# Side chains at a minibinder interface with a Pseudonocardia nucleotide binding domain

A tryptophan in a loop is the landmark of this site, which also takes in a strand and neighboring helices. The target is a CobQ/CobB/MinD/ParA nucleotide binding domain-containing protein from Pseudonocardia, and its partner is an 85-residue minibinder.

Target sequence: MRLTVGHLKGGTGKTTTAVHLALGLARQGRTLLVDADPDQDGALAWSQEAADWPADRCIVIEAADRHLARQLRPMLIDYAHVVIDVGPKNPNLLTQAMSLSEHLVVPLRPTGADLAAVERVFELAAEADALSPLTAALLLVDVDSRWKSAGEARAWAEQQEIPTMTAHVRHLIEFAVSRGTAPEDLGDYETVLSELIEES

Starting binder: GEIEGSVRFLAFDKEAGRRKLFTLKAIISAETGEILRYLFDSPDVQDGSVEELRRRIGDSVVFDQLMALALRWAQYNLEDDRAAQ

Predicted structure:
């Protein structure tokens, strides 16, 4: 599986999503996790902090240059799975990551969501899909179904005909404290991963 | 001159008995574009040799891929430098 996790906005649960999906895929085959967001809180820093990181099954590199696709394409054949965690505010980098991928997952927190930024992401995904098949979907994260914002985000996405995953990630403490760990039980990300595998 | 390409990555350091962040660097000739040397940095080593890095993290397909990636970054940096002139 070739997967991009990305958004044009920060603070959307992007890195948490990328790490959990990469760890899940690494149970099934050698996985490359690309930190295409070189800030100090990115996927590379996360993997360094995690005491039990499976470094022989989940290889983590930093690669956030404007030539991302040309640089990475020669090495992808040696991995069963690739997850690219794309930093915010970089449409060119997101486009290049999508050109290497079969799936785009766009994490979105319902509270404080920037819906215009989502529209821009899906415009870029549509252009990428025209060049090479790409399945793009929203993943609602930090969901509390008692909150109005969760239902409002889904209704907006449906109205705009923006694909949204059936699976979602709940507002749970286990995800809030997961930074710098390598959890074996992925929680709600198990369901997310299962949905992505069925769509492959 | 010389042009550098680099890649940062996580690997298990056999000598330290723990995972560390490494930077693998490829140094190429600005004139010919040919590889001159590979170096690495870690928290405890500056400009270490590729032989030392191989001893620490093992000789694997992943190691060969990281060397090739660092070289590709160096070649792109040279292209950018020439285009700016």
């Amino acid at each position: 599986m070739r997967l991009t996790v990305g958004h044009l906005k920060g603070g959307t649960g992007k890195t948490t999503t990328a790490v959990h999906l990469a760890l899940g895929l690494a149970r099934q085959g050698r996985t490359l996790l690309v930190d295409a967001d070189p800030d100090q809180d990115g996927a590379l820093a996360w993997s360094q902090e995690a005491a039990d990181w499976p470094a022989d099954r989940c290889i983590v590199i930093e690669a956030a240059d404007r030539h991302l696709a040309r640089q990475l394409r020669p090495m992808l054949i040696d991995y069963a799975h690739v997850v690219i965690d794309v930093g915010p505010k970089n449409p060119n980098l997101l486009t290049q990551a999508m050109s290497l991928s079969e799936h785009l997952v766009v994490p979105l927190r319902p509270t404080g969501a920037d819906l215009a930024a989502v529209e821009r992401v899906f415009e870029l995904a549509a252009e990428a899909d025209a060049l090479s098949p790409l399945t793009a979907a929203l993943l609602l994260v930090d969901v509390d179904s008692r909150w109005k914002s969760a239902g409002e985000a889904r209704a907006w996405a449906e109205q705009q005909e923006i694909p949204t995953m059936t699976a979602h990630v709940r507002h749970l403490i286990e995800f809030a404290v997961s930074r710098g760990t390598a959890p074996e039980d992925l929680g709600d990300y198990e369901t997310v991963l299962s949905e992505l595998i069925e769509e492959s | 001159g010389e042009i550098e390409g680099s890649v940062r990555f996580l690997a298990f350091d056999k000598e330290a008995g723990r995972r560390k962040l490494f930077t693998l660097k490829a140094i190429i000739s600005a004139e010919t574009g040919e590889i001159l040397r590979y170096l690495f940095d870690s928290p405890d080593v500056q400009d270490g040799s590729v032989e030392e890095l191989r001893r620490r993290i093992g000789d694997s397909v992943v190691f060969d891929q990281l060397m090739a990636l660092a070289l590709r970054w160096a070649q792109y940096n040279l292209e950018d430098d020439r285009a700016a002139q």

All structures and binding outcomes here are computer predictions, not measurements. Each step makes one mutation in the baseline, the best design so far, and is judged against it. Only improvements are carried forward.

## The second helix and the paired strand

The binder's first strand pairs with the target strand that runs from Ile59 to Glu62. Its second helix lies along the target from Arg66 to Tyr79.

Step 1. The model's output for Gln65Thr is greatly impaired binding. Binder Gln65, in the second helix, rests against target Met75, Asp78 and Tyr79 and hydrogen bonds to the latter two. With threonine, the binder has no reliable placement. Threonine is also polar, but it is probably too short to reach these partners.

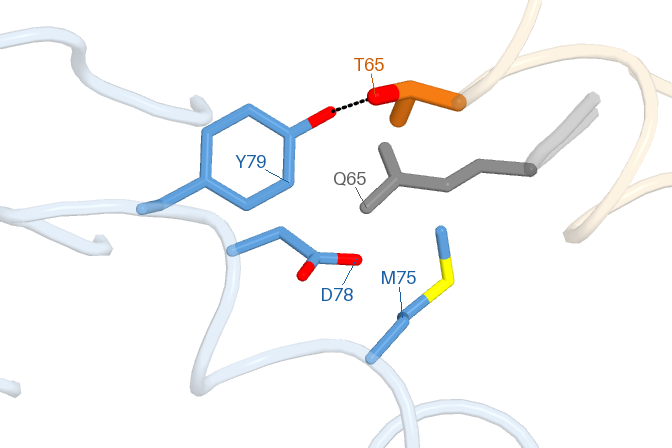
Gln65Thr beside target Met75, Asp78 and Tyr79, with the old side chain gray, the new one orange and the target's residues blue. Each close-up shows one of several predicted models, with close polar atoms joined by dashes; the text follows the consensus of the predictions, so the two can differ.

Step 2. The binder receives Leu10Lys, and the predicted outcome is a steep decline in binding. Leu10, in the first strand, lies against target Ser47 and Gln48 while its backbone pairs with that of Val60. The lysine variant cannot be positioned with confidence. A likely reason is the cost of drawing a charged group out of water beside the paired strands.

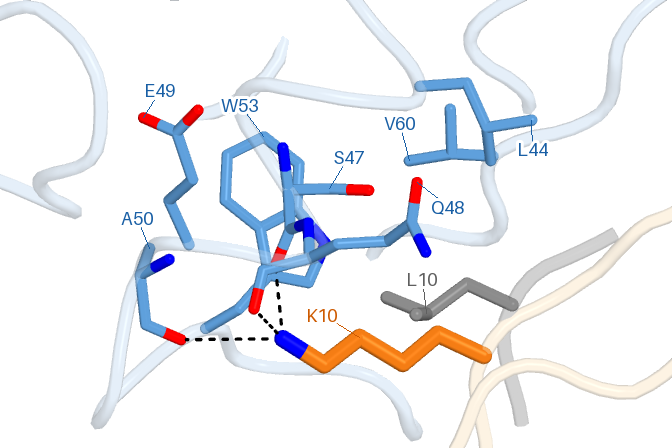
Leu10Lys among target residues including Ser47, Gln48, Trp53 and Val60.

Step 3. With Val62Tyr, the modelled association seems to deteriorate. Binder Val62, in the second helix, makes a hydrophobic contact with target Ile59. The tyrosine variant's pose is uncertain, so crowding by the larger ring is only an inference.

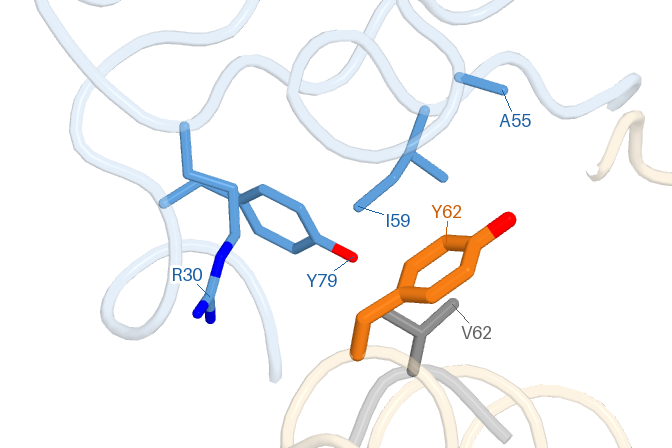
Val62Tyr with target Arg30, Ala55, Ile59 and Tyr79.

Step 4. The Tyr76Phe variant roughly keeps its predicted affinity. Farther along the same helix, Tyr76 leans on target His67 and Arg70. Phenylalanine preserves both contacts and also meets Gln71, which suggests that the ring matters more than the hydroxyl. The baseline retains tyrosine.

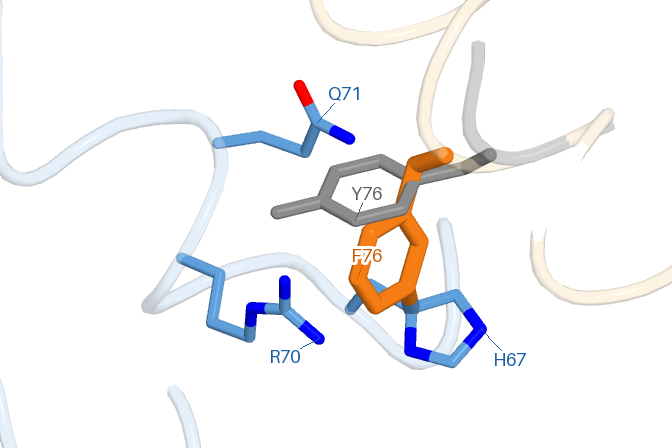
Tyr76Phe next to target His67, Arg70 and Gln71.

Step 5. For Gln65Val, the model reports impaired binding. Valine's side chain cannot replace glutamine's hydrogen bonds to target Asp78 and Tyr79, and no dependable pose emerges. The loss is smaller than with the similarly shaped threonine, so polarity alone does not appear to satisfy this position.

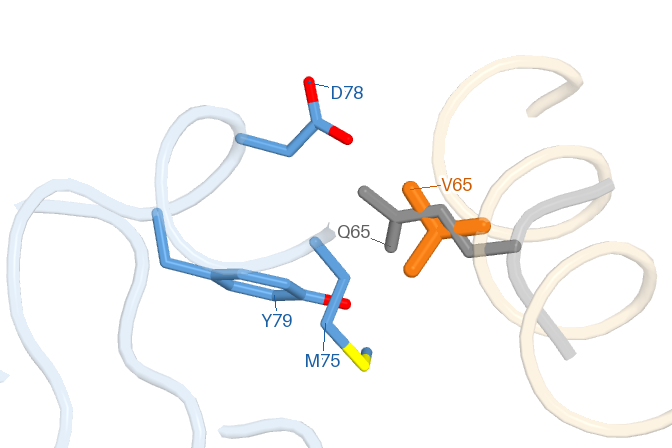
Gln65Val with target Met75, Asp78 and Tyr79.

## Facing target Gln48 and Gln71

Step 6. The mutation Leu21Thr is made, with essentially no change in computed binding. Leu21, in the binder's second strand, touches Leu44 on a target helix. Threonine keeps that contact and adds a hydrogen bond to target Gln48. The new bond may simply offset the smaller hydrophobic surface. Leucine stays in the baseline.

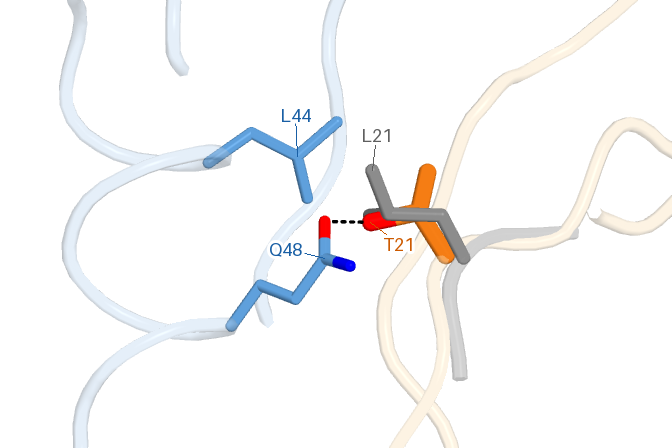
Leu21Thr beside target Leu44 and Gln48.

Step 7. With Trp73Asn, the predicted association improves. Binder Trp73, in the second helix, sits against target Asp65 and Gln71. Asparagine gives up Asp65 but stays against Gln71 and hydrogen bonds to it. Nearby, binder Asp80 gains both packing and a hydrogen bond with target His67. A small amide seems to suit this polar patch better than a bulky indole, and it may let the end of the helix settle. Trp73Asn enters the baseline.

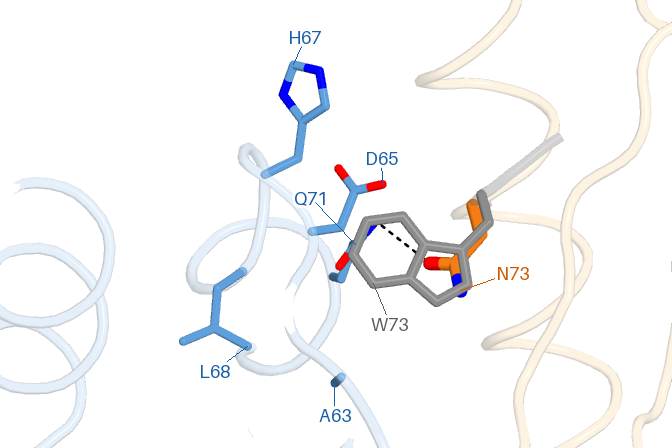
Trp73Asn among target residues including Asp65, His67 and Gln71.

## Along the target's strand

Step 8. The Val62Trp variant loses much of its predicted affinity. Tryptophan touches target Ile59 just as valine does, so the contacts do not explain the loss. Taken with the tyrosine result, it suggests that large aromatic groups fit poorly here.

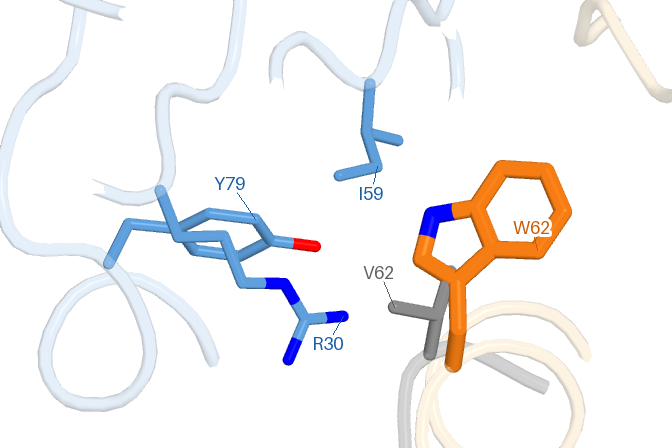
Val62Trp with target Arg30, Ile59 and Tyr79.

Step 9. The model returns impaired binding for Phe9Leu. In the binder's first strand, Phe9 rests on target Ile61, whereas leucine only grazes Leu44, Val60 and Ile61. Elsewhere, binder Val61 reaches target Asp78 and binder Gln65 bonds to the backbone of target Met75, while binder Asp80 loses its packing against target His67. The gains apparently cannot replace the broad hydrophobic face of the ring.

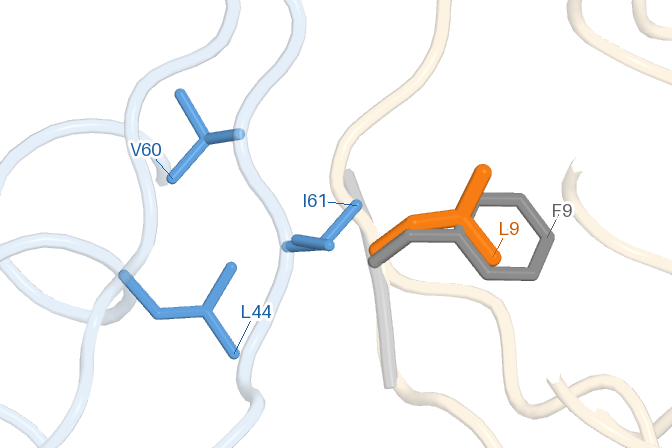
Phe9Leu beside target Leu44, Val60 and Ile61.

## Against the target's helices

Step 10. The binder receives Leu21Ile, and the outcome is a large improvement in predicted binding. In this baseline, Leu21 contacts target Leu44 and Gln48. Isoleucine keeps both, and its backbone gains a hydrogen bond to Gln48.

The two side chains are isomers, but isoleucine branches at the beta carbon, a shape that favors strands and may position this backbone better. Threonine shares that branching and brings no gain, so the benefit probably requires hydrophobic bulk as well. The baseline becomes Leu21Ile+Trp73Asn.

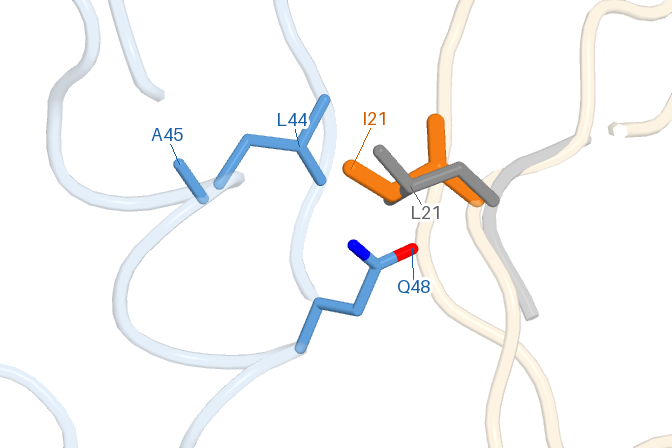
Leu21Ile with target Leu44, Ala45 and Gln48.

Step 11. With Arg72Ala, the modelled association weakens. From the binder's second helix, Arg72 hydrogen bonds to the backbone of target Gln71 and lies against Pro74. Alanine makes no lasting contact with the target. Arginine appears useful both for its long chain, which provides packing, and for its tip, which donates hydrogen bonds.

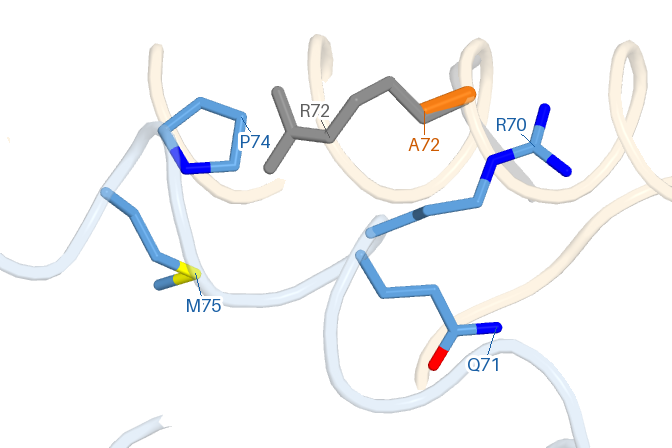
Arg72Ala near target Arg70, Gln71, Pro74 and Met75.

Step 12. The Ile21Phe variant suffers a large loss of computed affinity. The ring touches target Leu44, Gln48 and now Ala45, but the backbone hydrogen bond to Gln48 is gone. Binder Arg8 also loses its salt bridge to target Glu62, and binder Leu10 and Asn73 lose their packing against target Trp53 and Gln71, respectively. Such scattered losses suggest that an oversized side chain shifts the whole binder.

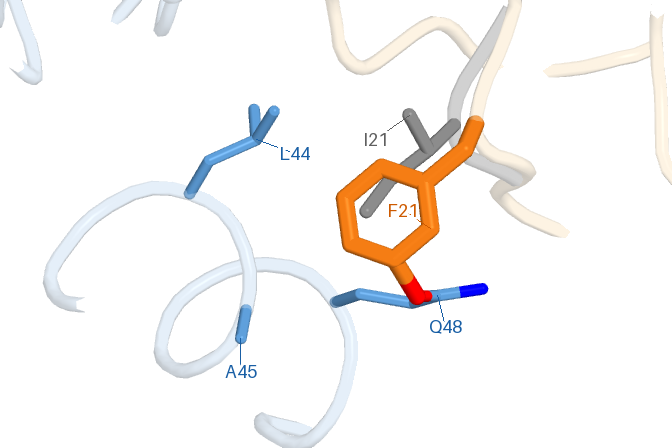
Ile21Phe beside target Leu44, Ala45 and Gln48.

Step 13. The model's output for Gln65Tyr is severely impaired binding. In this baseline, binder Gln65 hydrogen bonds to target Asp78, Tyr79 and the backbone of Met75. The tyrosine variant yields no trustworthy pose. Tyrosine has the length that threonine and valine lack, but its rigid ring presumably cannot reproduce the bonds of a flexible amide.

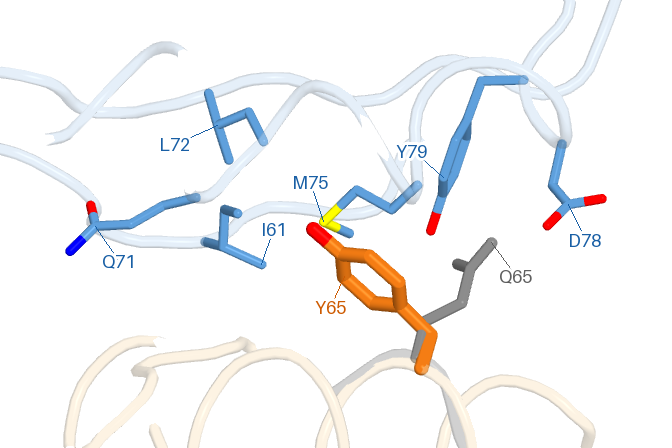
Gln65Tyr laid onto the earlier design's pose, with target residues including Met75, Asp78 and Tyr79.

## The target's tryptophan loop and nearby strand

Step 14. The mutation Arg19Leu is made, and predicted binding improves. Arg19, in the binder's second strand, hydrogen bonds to the backbone of target Ala50 and Ala51 and touches Ala51 and Trp53. Leucine keeps only the Trp53 contact, while binder Leu10 gains packing against target Val60. Hydrogen bonds to a loop compete with water, so a nonpolar contact with the indole may be worth more than the bonds surrendered. Arg19Leu joins the baseline.

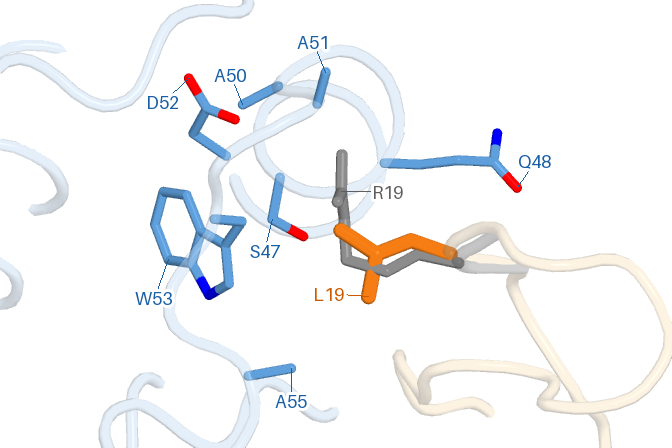
Arg19Leu among target residues including Ala50, Ala51 and Trp53.

Step 15. With Phe9Leu made in this baseline, the computed association deteriorates. As in step 9, the ring's contact with target Ile61 gives way to glancing contacts with Leu44, Val60 and Ile61. Binder Val7 now meets Ile61, evidently without making up the difference. The preference for phenylalanine thus holds in both backgrounds.

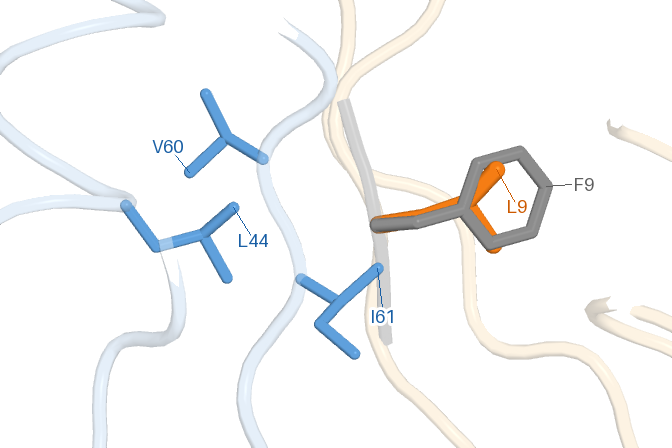
Phe9Leu with target Leu44, Val60 and Ile61.

Step 16. The Leu19Ile variant keeps about the same predicted affinity. Leucine lies against target Trp53, whereas isoleucine meets Gln48. Position 19 seems to accept either aliphatic shape, so shedding arginine may matter more than touching Trp53 in particular. The baseline keeps leucine.

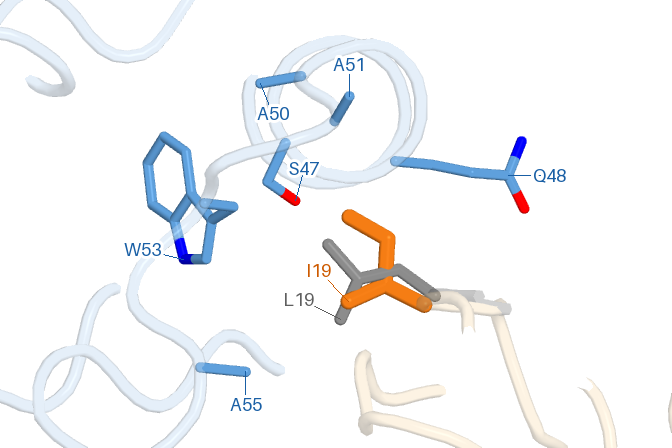
Leu19Ile among target residues including Gln48 and Trp53.

## The whole interface

The best design of the series is Arg19Leu+Leu21Ile+Trp73Asn. It ranks far above the start in predicted binding, and its interface is modelled with confidence.

Final binder: GEIEGSVRFLAFDKEAGRLKIFTLKAIISAETGEILRYLFDSPDVQDGSVEELRRRIGDSVVFDQLMALALRNAQYNLEDDRAAQ

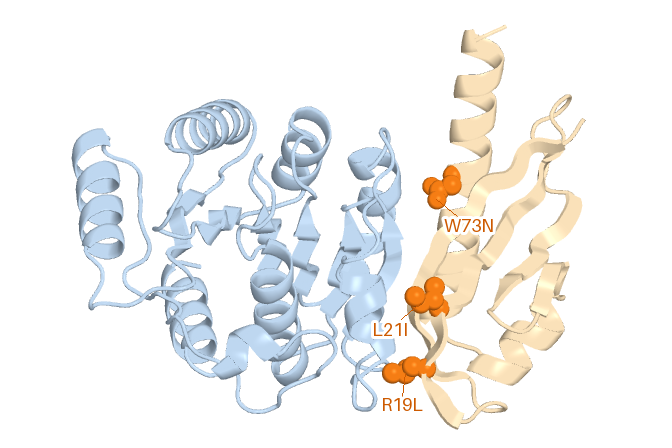
The whole final complex, with the target pale blue, the binder pale orange and the side chains that differ from the start as orange spheres.

The predictions favor a binder whose strands offer well-fitted hydrophobic side chains. Binder Arg8 and Leu10 pair with the backbone of target Glu62 and Val60, and Phe9 supplies a ring for target Ile61. Position 21 does best with isoleucine against target Leu44 and Gln48, while position 19 takes leucine or isoleucine in preference to arginine.

Along the binder's second helix, they favor a compact Val62 against target Ile59, followed by largely polar contacts. These are Gln65 for target Asp78 and Tyr79, Arg72 for target Gln71 and Pro74, and Asn73 in place of tryptophan for target Gln71. Either tyrosine or phenylalanine serves at position 76. Binder Glu79 and Asp80 form salt bridges with target Arg70 and Arg66, although no step tests them.

The changes to avoid in the binder, on these predictions, are lysine at position 10, aromatic bulk at 21 or 62, trimming Phe9 or Arg72, and replacing Gln65 with a short branched side chain or a ring.